# Reading the interface between a minibinder and a Rhodococcus DUF3558 protein

The target, a DUF3558 family protein from Rhodococcus: MLRRPRGVRSTTRSRGEPPRPVPPPLFDPCTLPDEALHAIGVDPATESPDFMGVQSEGWEVCGWEADWFYVTVFTSDVTVEEFRTRPRTTDFRPVEVGNREAWTFRSTADSQRGLCDLVYPSSQGTVLIRAGAQGTELMSKDGMREDPCVIAVRAATTLDPYVPE

The starting design, a 64-residue minibinder: NPILLRTIETLRAFLDFFESQMDMLKFFVATDGTVSDEANAEVRKIERQLKEGRDFLAELEAMA

A model of the two together, with the target as the first chain:
């Protein structure tokens, strides 16, 4: 009776052991469509499946560039709490992204405040969206450039429909 | 010399930005204790470039 539950098909392997389910892979941000990338103001032709030329096991990553800012999206099994408690995390603030509770934060290592991260959990990994601009305050005489946290929130909001719940 | 001072400010901002990115890069490559030789070599290359940049900045600051 207990060997074959009603309505469940089992798969038997030649080794006499059923295959174990594998965890779902992390969401790959390089699958985001070109129209979504254009909507956040980055150029899809600049797509790079790395962070600073590096890939890492346990992460999916994709980055794109605009004229003066960039956006990098990471997914991983690092929790939101782990990001919050890293030694240099600062200015950790709640924001809404669609129906998700998310948080923006900065790093104490970022003295020029040129970077902002936005983080939230998903069914296919914790999503981290990094927006940044090198030398933003020093490259603009009138200080009219956009706050990286505003870019991060706009990017996250625009990308939200394409990211797993 | 206003050109020198602006150059110092620009270089410092660039190096500070890269230092912040290096902090995330180290975390990115070291998560779950998995670190490839290729990833480590790239991190060390970037660290060397940062050091060279900081040394150059110090030379410029001494001229001001």

The binder lays its first helix across a hydrophobic surface that includes target F51, M52, W59 and F74. Target arginines R86, R88 and R130 also meet this helix, while the binder's second helix reaches target M52 and V54.

All structures and binding outcomes here are computed, and none has been measured. Each mutant is compared with its parent, the best design up to that point.

## The loop and the middle of the first helix

T31V changes a binder loop threonine that packs against target W59 and hydrogen bonds to it. With valine present, the binder's hold on the target is predicted to stay about the same, so the parent is kept. V31 loses the hydrogen bond but touches both W59 and target V78, and the added nonpolar contact may offset the loss.

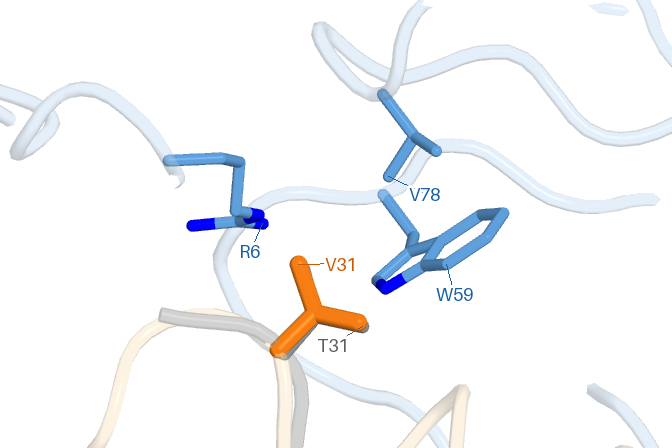
T31V beside target W59 and V78, with the old side chain in gray, the new one in orange and target residues in blue. Only one of the repeated predictions is pictured each time, with dashes for its possible hydrogen bonds; the text counts only contacts that most of the models share.

D23A removes a carboxylate on the first helix that forms salt bridges with target R86 and R88. This mutant is predicted to bind far more weakly than the parent and is set aside. It has no reliable modelled placement on the target. The likely cause is the loss of a negative charge opposite the arginines.

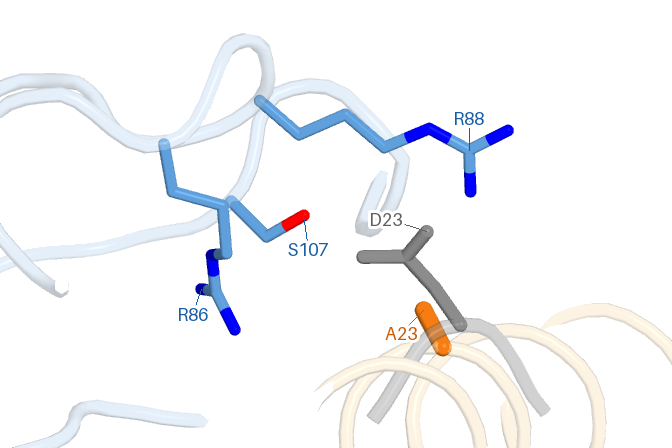
D23A with target R86, R88 and S107.

F18P replaces a first-helix phenylalanine that rests on target M52. The mutant is expected to be about as good a binder as the parent, which stays. P18 only grazes M52, and binder D16 shifts its hydrogen bond from target S111 to Q112. The ring seems to contribute little, although the contacts do not explain why proline, usually disruptive within a helix, is tolerated.

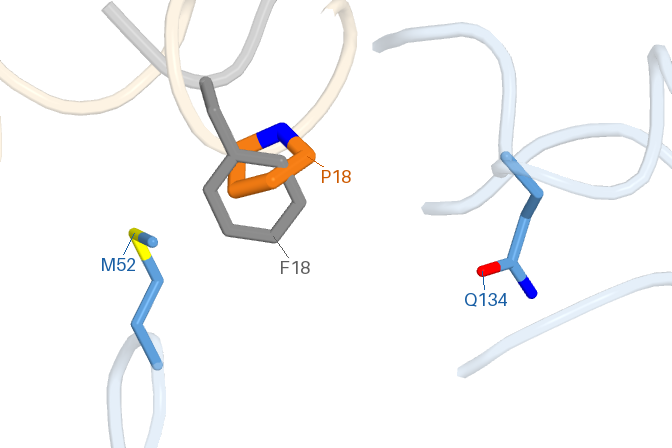
F18P with target M52 and Q134.

T34V alters a binder loop residue that only brushes target E57. With this mutation, the predicted grip is essentially unchanged, and the parent is retained. Valine makes equally little contact, so swapping a hydroxyl for a methyl probably matters little here.

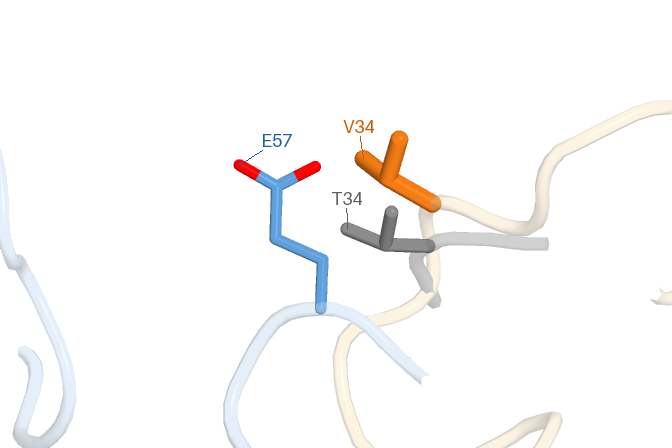
T34V near target E57.

## Facing the aromatic patch and the arginines

F28K puts lysine at the end of the first helix. Binder F28 nestles among target F51, V54, Q55, S56, W59, V61 and F74, and its backbone hydrogen bonds to S56 and W59. Computed binding is far weaker than the parent's, and the mutation is dropped. No dependable bound arrangement emerges. Presumably a flexible, charged side chain cannot replace the ring's packing and is costly to bury.

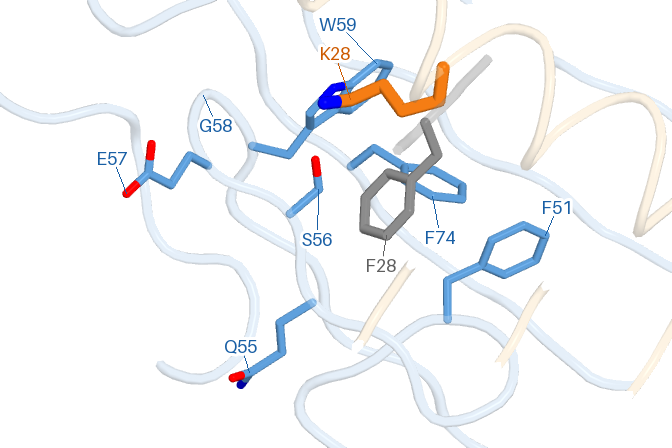
F28K, laid onto the parent's pose, with target F51, S56, W59 and F74.

D23M exchanges the binder aspartate that pairs with target R86 and R88 for a longer, neutral side chain. The mutant is predicted to be a far worse binder, so the parent stands. Its position on the target is also uncertain. Since neither small alanine nor larger methionine substitutes, charge appears to be the missing property.

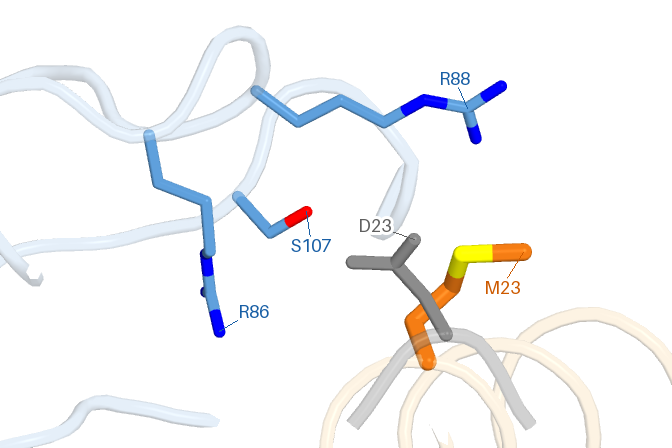
D23M with target R86, R88 and S107.

Q21E changes a first-helix glutamine that lies against target F51, M52 and L115 and hydrogen bonds to Y70 and R130. With glutamate present, the hold is predicted to tighten, and this mutant becomes the parent. E21 keeps the packing and the bond to Y70, while its link to R130 becomes a salt bridge. Binder F17 also gains contact with target G114. Glutamate has nearly the shape of glutamine, so it probably adds charge complementarity without disturbing the fit.

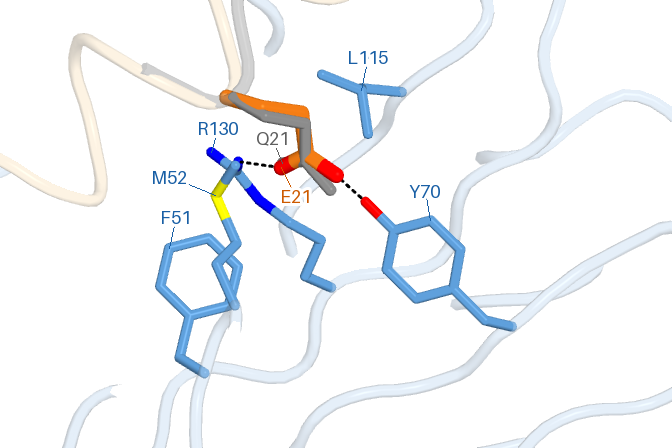
Q21E among target F51, M52, Y70, L115 and R130.

F28A trims the binder ring that sits among target F51, W59, F74 and their neighbours down to a methyl group. This mutant is computed to bind more weakly than the parent and is not kept. A28 retains the backbone bond to target S56 and some packing with W59, but loses the rest. New contacts from binder S20, M24 and T31 evidently do not compensate. Taken with F28K, this suggests that the patch needs hydrophobic bulk, and that a charge there costs more than a gap.

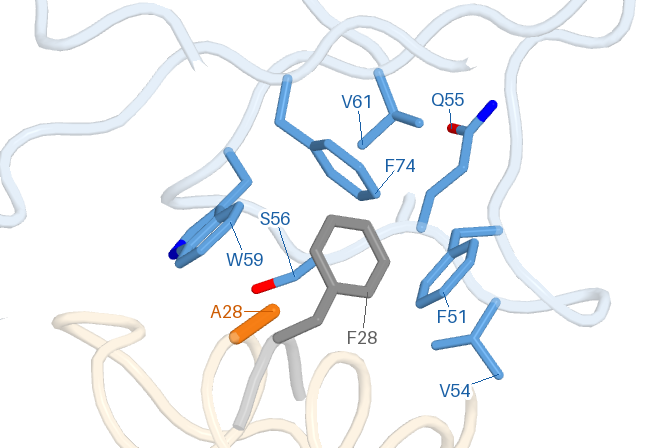
F28A with target F51, V54, W59, V61 and F74.

## Along the contact face of the first helix

S20A removes a hydroxyl from a binder residue that, in this parent, only skims target S107, A109, D110, L115 and R130. The mutant is predicted to be a better binder and becomes the parent, carrying Q21E with it. A20 skims the same residues, so the contacts do not explain the gain. Alanine's greater preference for helices may help, as may having no hydroxyl to strip of water.

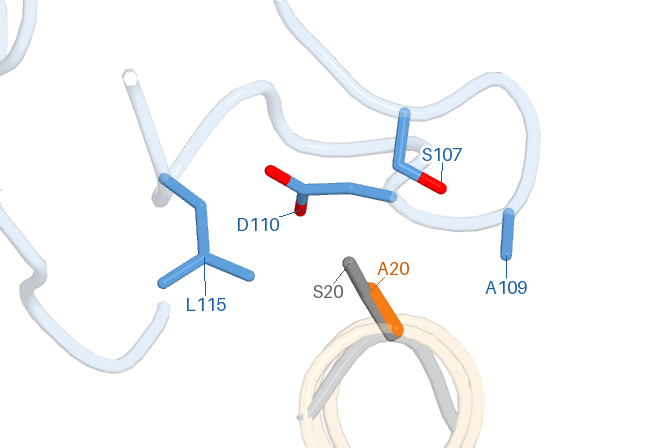
S20A near target S107, A109, D110 and L115.

M24F places a ring where the binder's methionine packs among target F51, W59, F74, L128 and R130. With phenylalanine there, the modelled hold stays about level, and M24 is retained. F24 keeps those neighbours and also reaches target F83. Methionine may already fill the space well enough that the extra contact adds little.

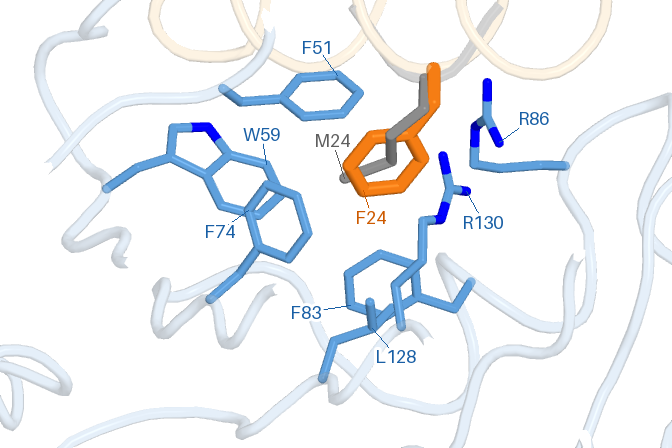
M24F among target F51, W59, F74, F83, L128 and R130.

F17Y adds a hydroxyl to the binder ring lying against target G114, L115, A133 and Q134. This mutant is predicted to bind about as strongly as the parent and is not carried forward. Y17 preserves the packing and hydrogen bonds to the backbone of A133, while binder E21 loses contact with target F51. The new bond may do little more than replace one to water.

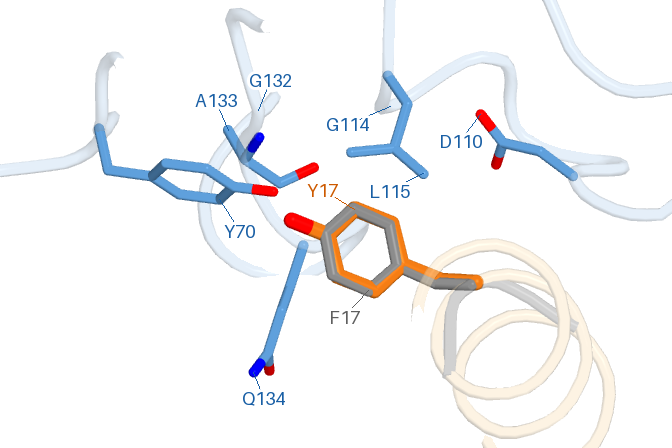
F17Y with target G114, L115, A133 and Q134.

## The second helix and the edges of the site

I46Y changes an isoleucine on the binder's second helix that touches target M52. The mutant is expected to be a better binder than the parent, so I46Y joins Q21E and S20A. Y46 still packs against M52 and now hydrogen bonds to its backbone. Tyrosine's reach probably lets it secure this target loop in both ways.

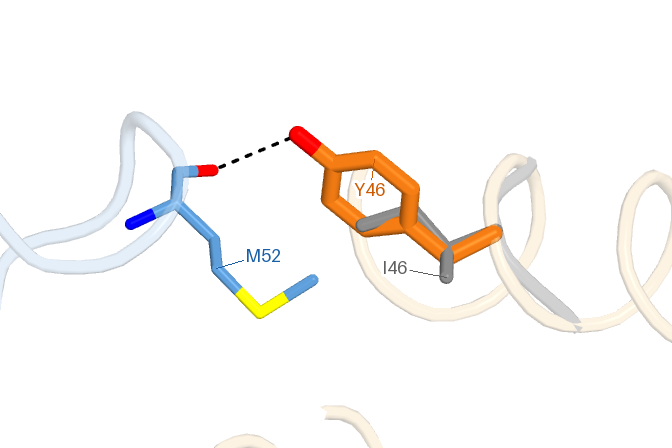
I46Y beside target M52.

D16L replaces a first-helix aspartate that touches target S111 and hydrogen bonds to it. With leucine present, the hold is predicted to loosen, and the parent stays. L16 lies against target Q112 instead. Contacts shift along the helix: among other changes, binder E19 loses a salt bridge to target R88, while binder D23 gains one to R86. Leucine probably suits this polar loop poorly, though the wider rearrangement may contribute.

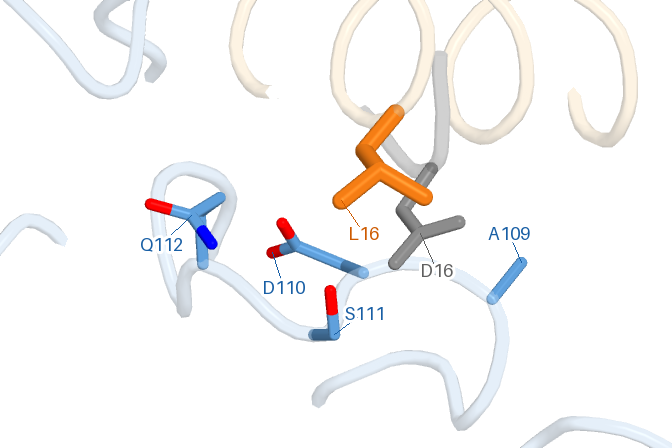
D16L with target A109, D110, S111 and Q112.

## Around the target loop from F51 to W59

D32S changes a binder loop aspartate that has no lasting contact with the target. Computed binding is about as strong as the parent's, so D32 remains. S32 hydrogen bonds to target S56 and the backbone of E57, and binder G33 adds a backbone bond to E57. Meanwhile, target W59 loses its bond to the backbone of binder F28 and its packing with T31. These gains and losses plausibly cancel.

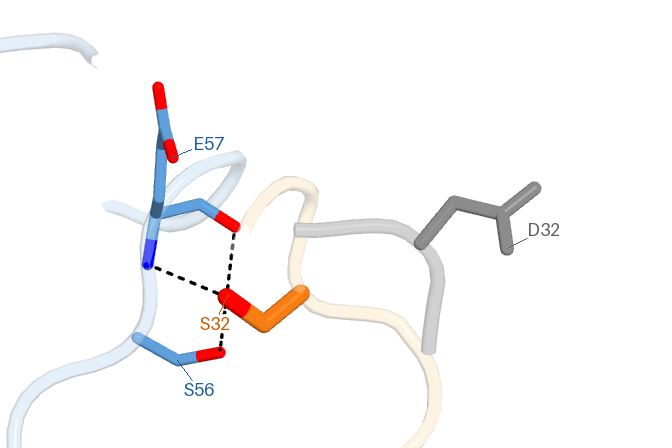
D32S with target S56 and E57.

T31V is now made in the current parent, where the threonine still touches target W59 and hydrogen bonds to it. The mutant is predicted to be about as good a binder, and the parent is unchanged. This time V31 makes no persistent target contact. Compensation by target V78 therefore cannot explain both results; more likely, the side chain at 31 simply contributes little.

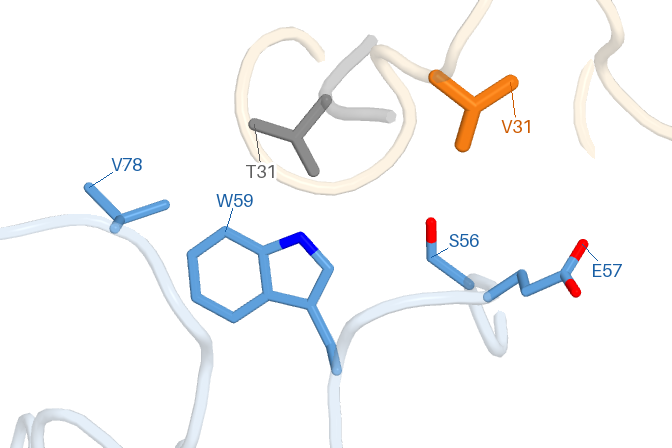
T31V near target S56, E57, W59 and V78.

L25Y enlarges a first-helix leucine that fits against target F51, M52 and V54. With tyrosine present, the grip is predicted to weaken, and L25 is kept. Y25 touches the same residues, but binder E21 loses its packing with M52, binder E42 its contact with V54, and binder Y46 its bond to the M52 backbone. The larger ring probably crowds the region where both helices meet this loop.

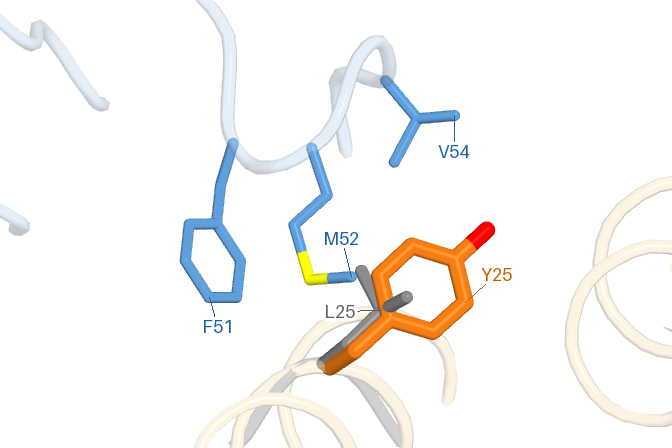
L25Y with target F51, M52 and V54.

## The whole interface

The best design combines Q21E, S20A and I46Y. It is predicted to bind far better than the starting design, and its interface is modelled with confidence.

Its sequence: NPILLRTIETLRAFLDFFEAEMDMLKFFVATDGTVSDEANAEVRKYERQLKEGRDFLAELEAMA

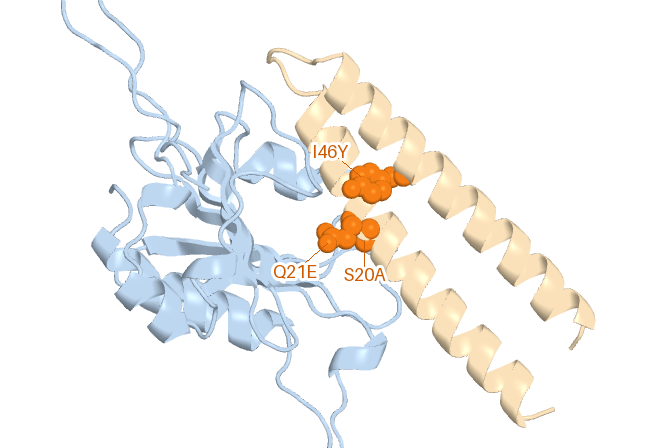
The final complex, with the target in pale blue, the binder in pale orange and the side chains that differ from the start as orange spheres.

The predictions favor a helix that offers this target both hydrophobic bulk and well-placed negative charge. On the binder, that means phenylalanine at 28 for the aromatic patch, aspartate at 23 beside target R86 and R88, and glutamate at 21 for target R130. They also favor alanine at binder position 20, aspartate at 16, leucine at 25, and tyrosine at 46 to reach the backbone of target M52.

Binder position 24 accepts methionine or phenylalanine, and 17 accepts phenylalanine or tyrosine. The mutations tried at 18, 31, 32 and 34 make little predicted difference. The changes to avoid are neutralizing 23, shrinking 28 or giving it a positive charge, making 16 hydrophobic, and placing a bulky ring at 25.